Engineer: The target is peptidyl-tRNA hydrolase from Staphylothermus marinus: MLRNTEYKQVIIVRTDIKMSKGKLAVQVAHAAVSAAFEAYKKKREWFLEWWATGQKKIVVKGGSERDLLKYAEMAKKKDLPVAIIRDAGLTELPPNTLTAVGIGPGPSRKIDEITGDLKLL

The starting antibody Fv, numbered sequentially along each chain, is: VH: EVQLVQSGAEVKKPGSSVKVSCKASGYTSPLTVMHWVRQAPGQGLEWIGEILVVVSYTKYNQKFKDRATLTVDKSTSTAYMELSSLRSEDTAVYYCARTDLDSPVLTLDVWGQGTLVTVSS VL: DIQMTQSPSSVSASVGDRVTITCKASQSVSLLLAWYQQKPGKSPKLLIYKGNNLYSGVPSRFSDSGSGTDFTLTISSLQPEDFATYFCQQYVSVPFTFGGGTKVEIK

Folding the sequences together gives this model.
């Protein structure tokens, strides 16, 4: 079998609420780390390949909480690593606010079936 | 370079427990996974489990899940494998081996010298 | 669990011989297969990882071919220090599993 698969991680951010640049950056980081750890546990091959090839990440605009949860469910049905990030509420957001969803690392084509039409942040 | 030095040979009675240590010397990566593998006399190699040192996340071969416990003491750079309810078929050489997730190798590249555990009736 | 089947279980060979050892996985392991050498009384020593990548210090007479389920370790010209037991191992998923080993003996 030819080894020609590109691996990436996509972070979908909530866009119907206001977040400072710093808060948003931390939420993206949290999503990336949590989703990567899910891949380490459940999709070890994808994690190792992504880790070894530069850990490509893309951040995209997701919309509402309902929209982000829809993308997370689609990713779970495709057996992709998923992390749903809810802010602890220590600063500018209410407790338990959904801020981001991390998907992957996984095969780029498989992730694109979910997020391919979303706009880059 | 990393070297793994294990505790000495042990003779145990059936029903007892053994705790084997594995001390890392030299540079250790913060993303170290410590594995335990055993080899019965004249037999092949059998993976017992792993521990991701930084967060103490463990994964076990289901065969050993109820009897094996993997731990780490970060302050002494020492990993431990405890096997309880010993039987004669547990007689084997027990190895620790590491994976460095920051290395392109990503498998068991450094091995301890082995610890013979003999379980005699 | 992914089962790893090695053959032959042993081979008698002379210095200078070409030796081949096969490893078959019960399902695809992609390129995430490693080969280890073990001498009596010693721990295993990594030879080859992820396709045909030689681990540091391993002589070029060792090579691997294959992907997916079928892999072959080749020693192109056997040397006196190569008499040992060889194991394949998949590291695509836990539990990691090893082949049963192939003992390379002096003829």

Analyst: All structures and outcomes here are computed predictions, untested by experiment.

Engineer: What happens with L to Y at position H:52 and L to K at position L:32?

Analyst: Predicted binding is about the same, so the parent sequence stays. The pose changes, however: H:L52 in CDR-H2 lies against target F37 and Y40, whereas the tyrosine meets L69 and E73. In CDR-L1, L:L32 touches target E45, but the lysine finds no steady partner.

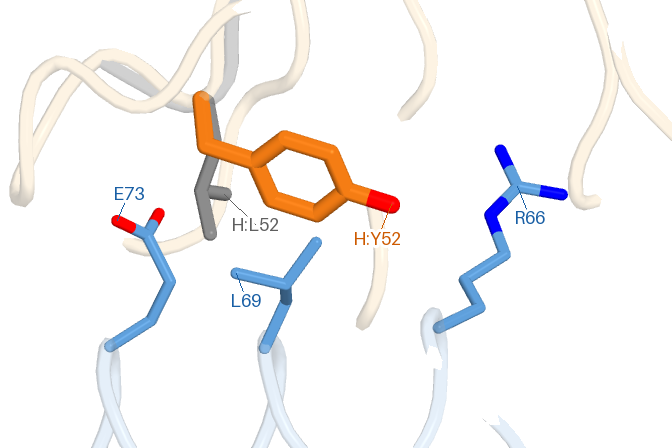
L to Y at position H:52 near target R66, L69 and E73, with the old binder overlaid on the new pose, the old side chain gray, the new orange and target residues blue. Here and below, any dashes link polar atoms that lie close in one sampled model; the discussion ignores those that don't recur across predictions.

Engineer: And T to M at position H:99 with L to H at position H:106, both in CDR-H3?

Analyst: This is a comparable predicted binder and is not kept. Methionine grazes target R44 where threonine has no steady contact, and histidine rests on L48 as leucine does. A hydrogen bond to target W51 passes from H:L101 to H:D102, so gains may offset losses.

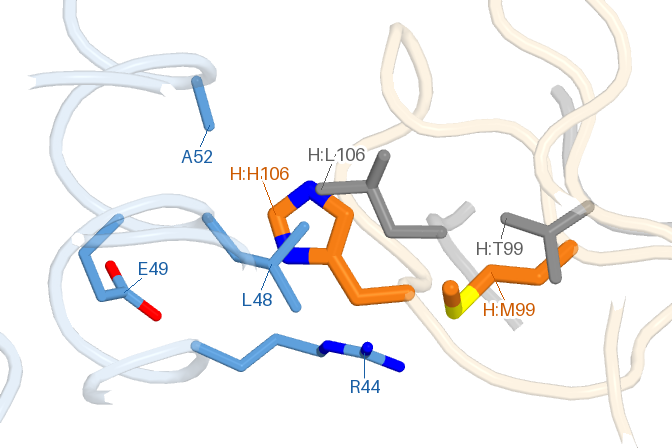
The H:99 and H:106 substitutions beside target R44, L48, E49 and A52.

Engineer: What about Y to E at position H:57 and D to L at position H:102?

Analyst: That makes a far poorer predicted binder, with no reliable pose. In the parent sequence, H:Y57 of CDR-H2 spans target F37, Y40 and K41, while H:D102 only brushes W51. Glutamate probably suits that aromatic patch badly, though either substitution could be responsible.

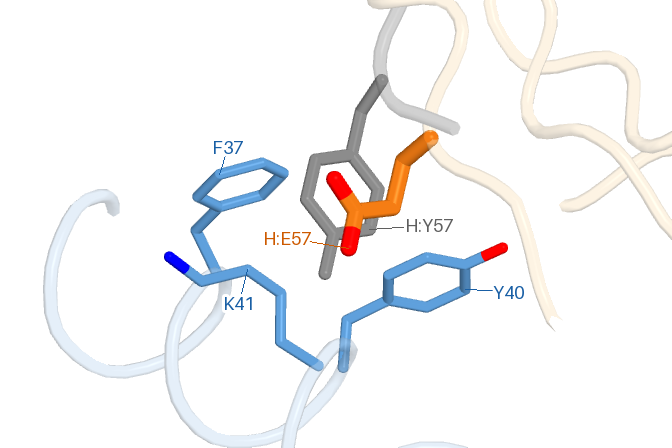
Y to E at position H:57, with target F37, Y40 and K41.

Engineer: How do L to H at position L:32 and V to Y at position L:92 fare?

Analyst: Predicted binding is essentially unchanged, and neither is retained. Both old side chains lean on target E45. Their replacements keep that contact and add hydrogen bonds, histidine to E49 and tyrosine to E45, which may only repay the cost of displacing water.

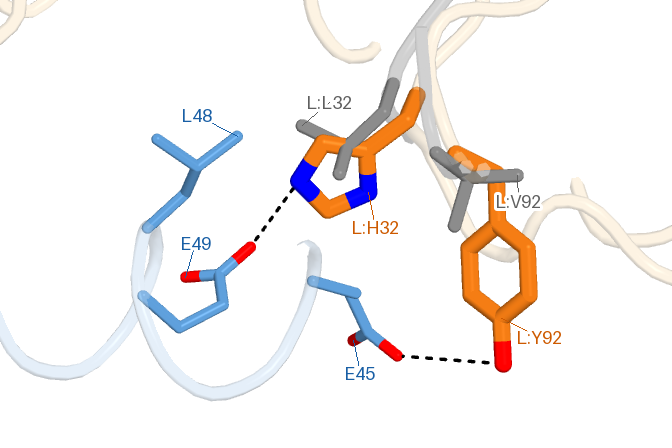
The L:32 and L:92 substitutions near target E45, L48 and E49.

Engineer: Take L to S at position H:31 with Y to L at position L:91.

Analyst: The design is a much poorer predicted binder and cannot be placed confidently. Originally, H:L31 in CDR-H1 covers target W51, and L:Y91 in CDR-L3 skims L48. Shrinking both may remove useful nonpolar surface.

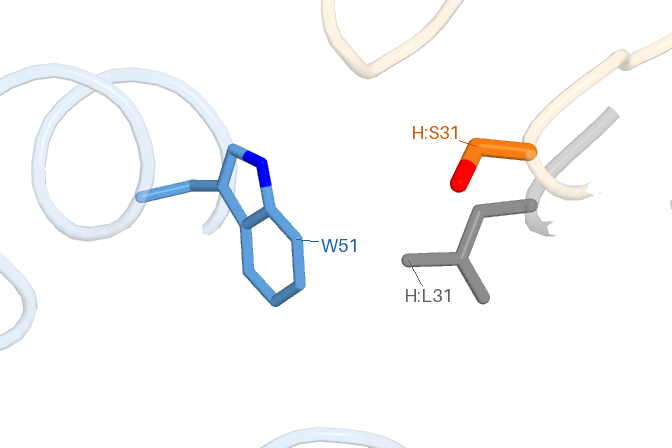
L to S at position H:31, with target W51.

Engineer: What of L to Y at both positions H:31 and L:32, plus V to T at position L:92?

Analyst: It is a poorer predicted binder, with an uncertain pose. The old H:31 side chain contacts target W51, and the other two contact E45. The tyrosines might be too bulky, but no substitution is isolated.

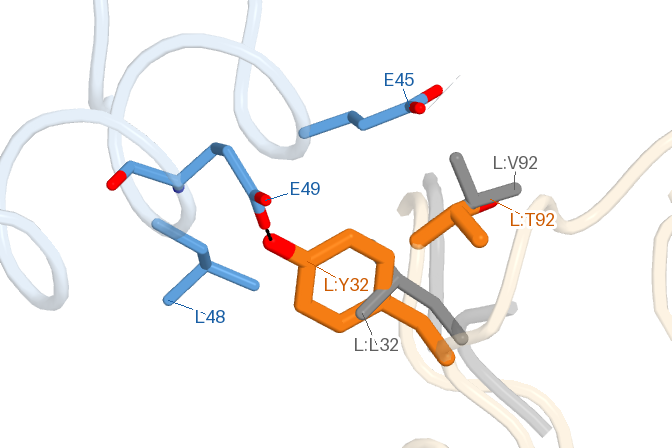
The L:32 and L:92 substitutions with target E45, L48 and E49.

Engineer: And V to L at position H:33, D to M at position H:102 and Y to S at position L:91?

Analyst: Together they give a poorer predicted binder without a dependable pose. The original residues only brush target Y40, W51 and L48, respectively, so their contacts explain little.

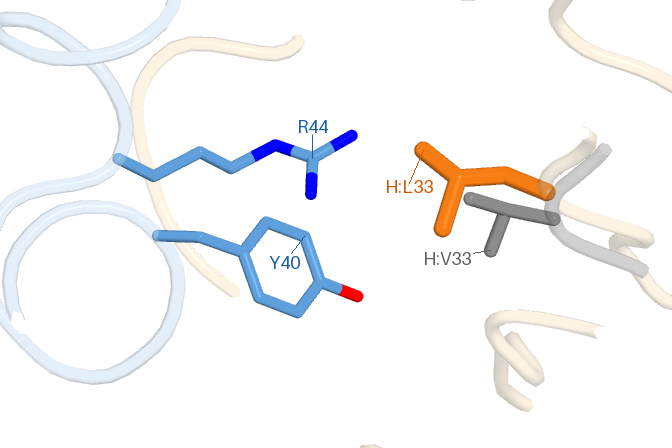
V to L at position H:33, beside target Y40 and R44.

Engineer: What follows from E to W at position H:50 and S to Q at position L:30?

Analyst: A far poorer predicted binder results, and its placement is unreliable. H:E50 in CDR-H2 has a hydrogen bond to target Y40 and a salt bridge to R44, whereas L:S30 hardly reaches E45. Tryptophan cannot supply that negative charge, a plausible cause of the loss.

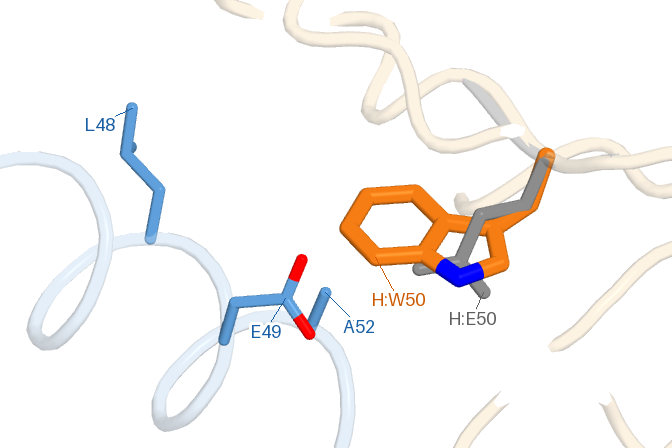
E to W at position H:50 near target L48, E49 and A52, with the old binder overlaid on the new pose.

Engineer: Consider Y to I at position H:57, D to L at position H:102 and L to T at position H:106.

Analyst: This is a much poorer predicted binder, with no trustworthy pose. It gives up the ring over target F37, Y40 and K41, and the leucine against L48. Both designs replacing H:Y57 also put leucine at H:102, near target W51, so those effects cannot be separated.

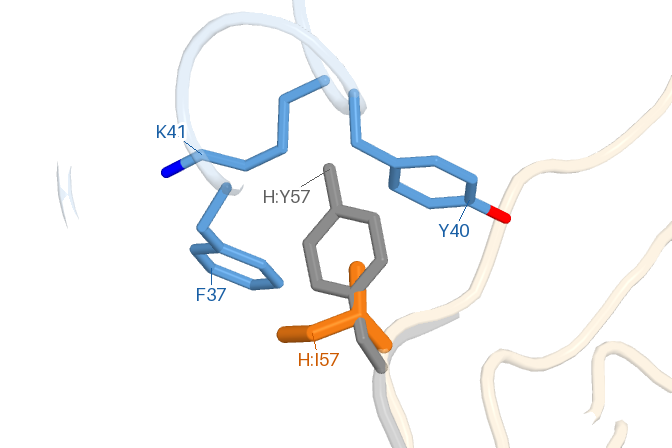
Y to I at position H:57, with target F37, Y40 and K41.

Engineer: How about V to I at position H:33 and T to A at position H:99?

Analyst: Predicted binding stays level, and the parent sequence stands. The longer isoleucine in CDR-H1 settles against target Y40, while H:99 still lacks a steady partner. Elsewhere, H:L106 leaves target L48 and L:L32 leaves E45, perhaps cancelling the gain.

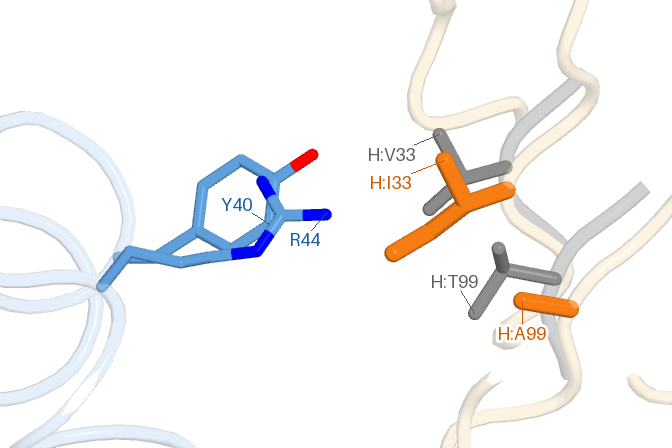
The H:33 and H:99 substitutions near target Y40 and R44.

Engineer: And L to P at position H:108, L to N at position L:31 and L to Y at position L:32?

Analyst: That is a poorer predicted binder whose pose is unresolved. Beforehand, H:L108 has no steady target contact, L:L31 grazes R3 and L:L32 meets E45. Proline could distort CDR-H3, or tyrosine could crowd the target helix.

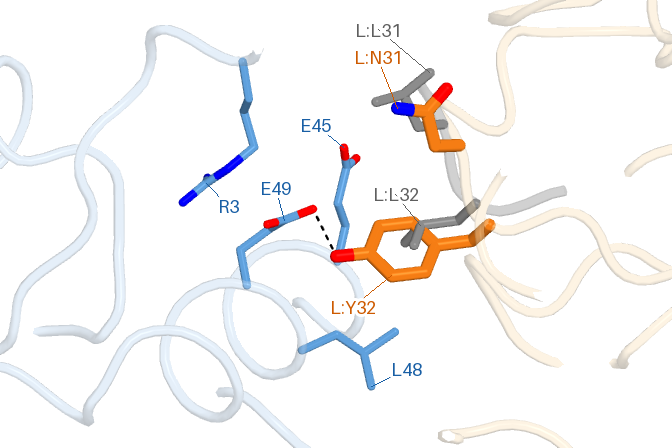
The L:31 and L:32 substitutions beside target R3, E45, L48 and E49.

Engineer: What about L to N at position L:31 with V to A at position L:92?

Analyst: This is a far better predicted binder and becomes the parent sequence. Alanine keeps valine's contact with target E45 and adds a hydrogen bond between their backbones. L:31 shifts its glancing contact from target R3 to E49, and L:S30 gains a hydrogen bond to E49. A smaller side chain and a more polar loop may let the light chain sit closer to this acidic stretch, though the credit cannot be divided.

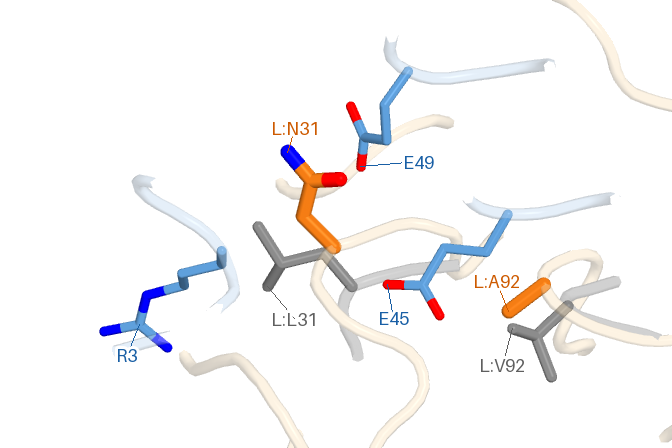
The L:31 and L:92 substitutions with target R3, E45 and E49.

Engineer: What comes of V to I at position H:33, T to A at position H:99 and K to R at position L:50?

Analyst: They make a better predicted binder, and all three carry forward. Arginine in CDR-L2 preserves lysine's salt bridge to target E49 and also lies against A52. H:I33 firms up the contact with target Y40, while H:A99 makes no steady contact. The heavy-chain pair is neutral in the earlier design, which points toward arginine, although the parent sequence differs.

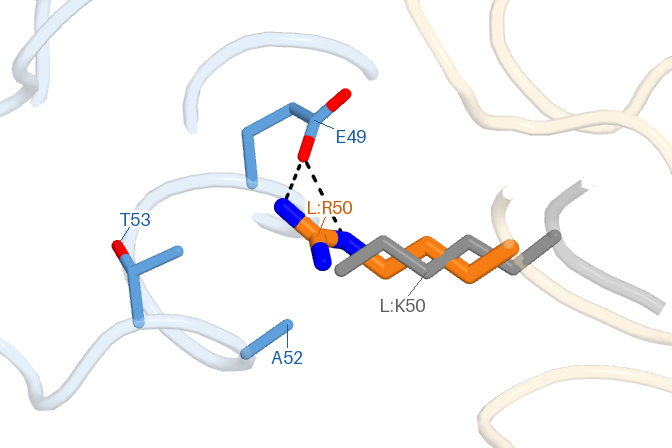
K to R at position L:50, near target E49, A52 and T53.

Engineer: And N to L at position L:31 with R to K at position L:50?

Analyst: The result is a much poorer predicted binder. L:31 trades a backbone hydrogen bond to target E49 for contact with R3, and L:S30 lets go of E45. Lysine still pairs with target E49, but loses A52 and sits near the positive R3. Repulsion and a displaced CDR-L1 may both contribute.

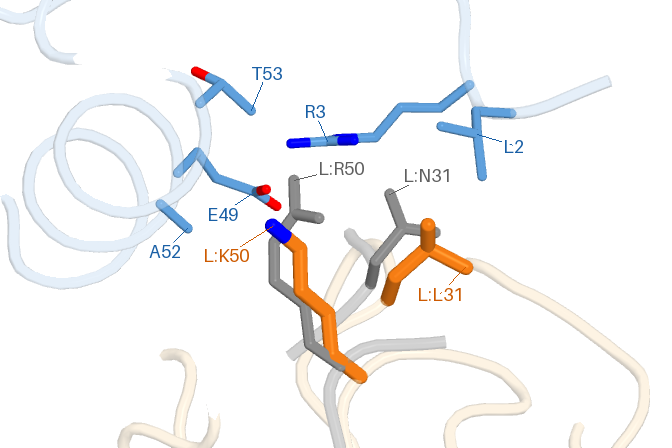
The L:31 and L:50 substitutions among target L2, R3, E49 and A52.

Engineer: How do N to S at position L:31 and F to Y at position L:96 fare?

Analyst: They yield a slightly better predicted binder, the new parent sequence. Serine preserves the backbone hydrogen bond to target E49. In CDR-L3, phenylalanine only skims target R44, whereas tyrosine, with its added hydroxyl, hydrogen-bonds to it, possibly explaining the small gain.

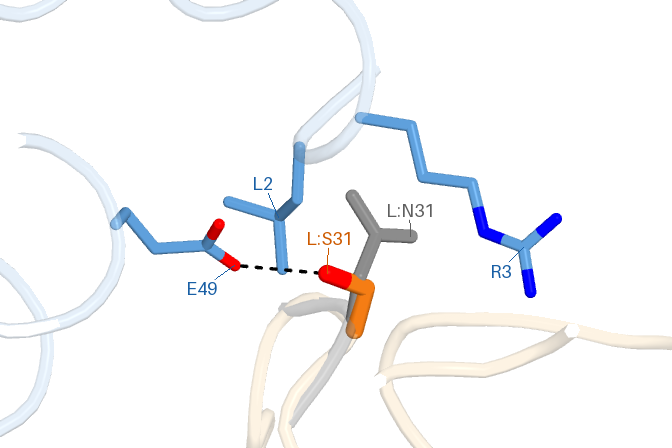
N to S at position L:31, with target L2, R3 and E49.

Engineer: Take L to F at position H:52 and A to Y at position L:92.

Analyst: It is a far poorer predicted binder. Phenylalanine engages target F37 and Y40 more fully than leucine, but L:92 loses its backbone bond to E45 while still touching it. L:S31 also loses its bond to target E49, and L:Y91 its packing against L48. The larger residues may unseat the light chain.

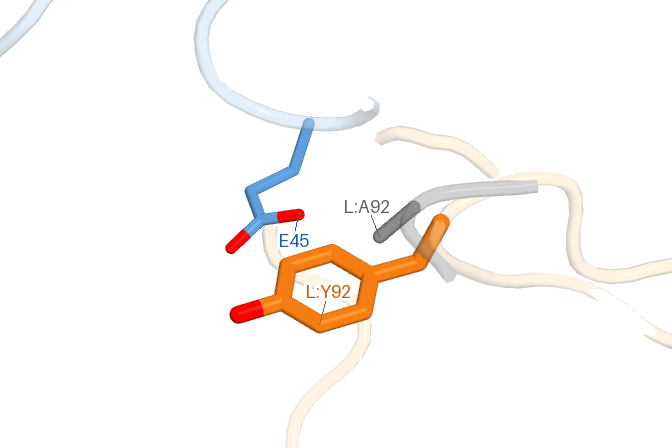
A to Y at position L:92, beside target E45.

Engineer: What about L to E at position H:106 and A to V at position L:92?

Analyst: This gives a much poorer predicted binder that cannot be positioned reliably. In the parent sequence, H:L106 nestles among target L48, W51 and A52, a nonpolar patch where burying a charge is probably costly. Valine may also disrupt alanine's backbone bond to target E45, which the starting valine lacks.

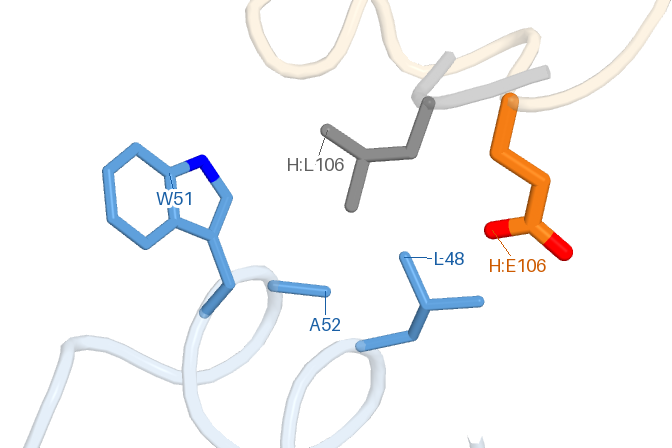
L to E at position H:106, with target L48, W51 and A52.

Engineer: And L to V at position H:106 with Y to F at position L:91?

Analyst: Though conservative, these make a far poorer predicted binder. Valine merely grazes target W51, where leucine covers L48, W51 and A52, and phenylalanine loosens the contact with L48. Hydrogen bonds from H:E50 to target Y40 and from L:S31 to E49 disappear too, suggesting that small losses of reach shift the wider interface.

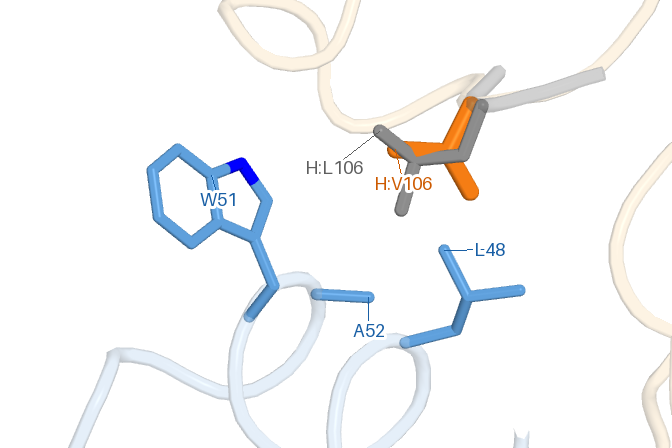
L to V at position H:106, near target L48, W51 and A52.

Engineer: What happens with S to H at position L:30 and A to K at position L:92?

Analyst: The design is a much poorer predicted binder. Lysine retains alanine's contacts with target E45, including the backbone bond, so that bond alone seems insufficient. Histidine hydrogen-bonds to target E45 instead of E49, and both L:S31 and L:L32 lose E49. Added bulk may pry CDR-L1 off that glutamate.

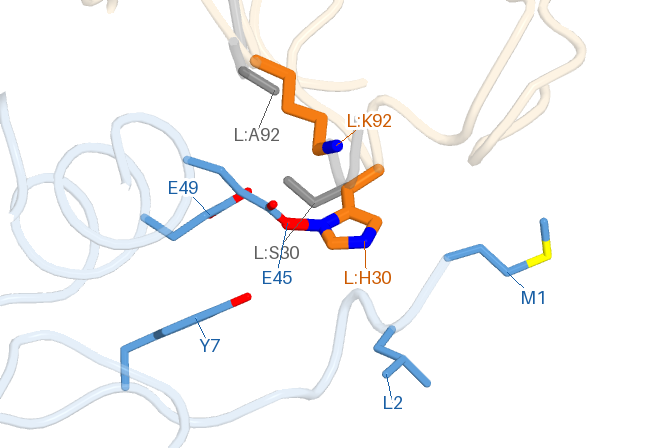
The L:30 and L:92 substitutions with target M1, L2, E45 and E49.

Engineer: Which design is best overall?

Analyst: The current parent sequence is a far better predicted binder than the start, with a confidently modelled interface. It carries H:I33, H:A99, L:S31, L:R50, L:A92 and L:Y96: VH: EVQLVQSGAEVKKPGSSVKVSCKASGYTSPLTIMHWVRQAPGQGLEWIGEILVVVSYTKYNQKFKDRATLTVDKSTSTAYMELSSLRSEDTAVYYCARADLDSPVLTLDVWGQGTLVTVSS VL: DIQMTQSPSSVSASVGDRVTITCKASQSVSSLLAWYQQKPGKSPKLLIYRGNNLYSGVPSRFSDSGSGTDFTLTISSLQPEDFATYFCQQYASVPYTFGGGTKVEIK

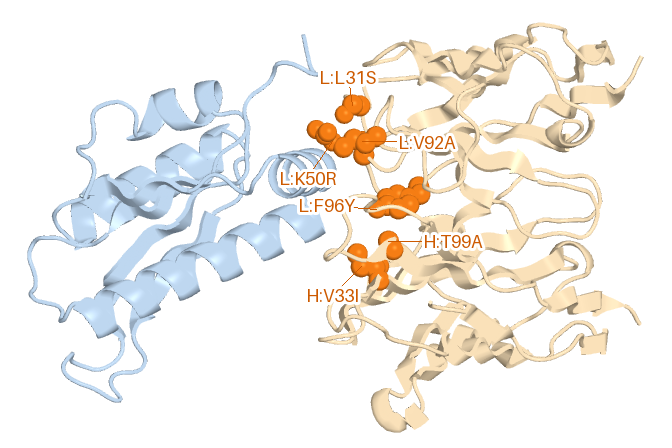
The whole final complex, target pale blue and binder pale orange, with side chains that differ from the start as orange spheres.

Engineer: What does this target want from a binder?

Analyst: The predictions favor nonpolar packing and matched charges along its helical surface from F37 to A52. Aromatic H:Y57 covers target F37, Y40 and K41, with H:I33 also against Y40. In CDR-H3, H:L101 and H:L106 supply the hydrophobic reach for target F47, L48, W51 and A52. Target R44 takes an acid at H:50 and a hydroxyl at L:96, while E49 takes arginine at L:50.

They also favor small polar residues at L:30 and L:31 and alanine at L:92, which hydrogen-bond with target E49 and E45, flanked by L:L32 and L:Y91 against L48. They argue against bulk at those small positions, a shorter or charged residue at H:106, and replacing H:E50, H:Y57 or L:Y91, although each warning rests on substitutions made in combination.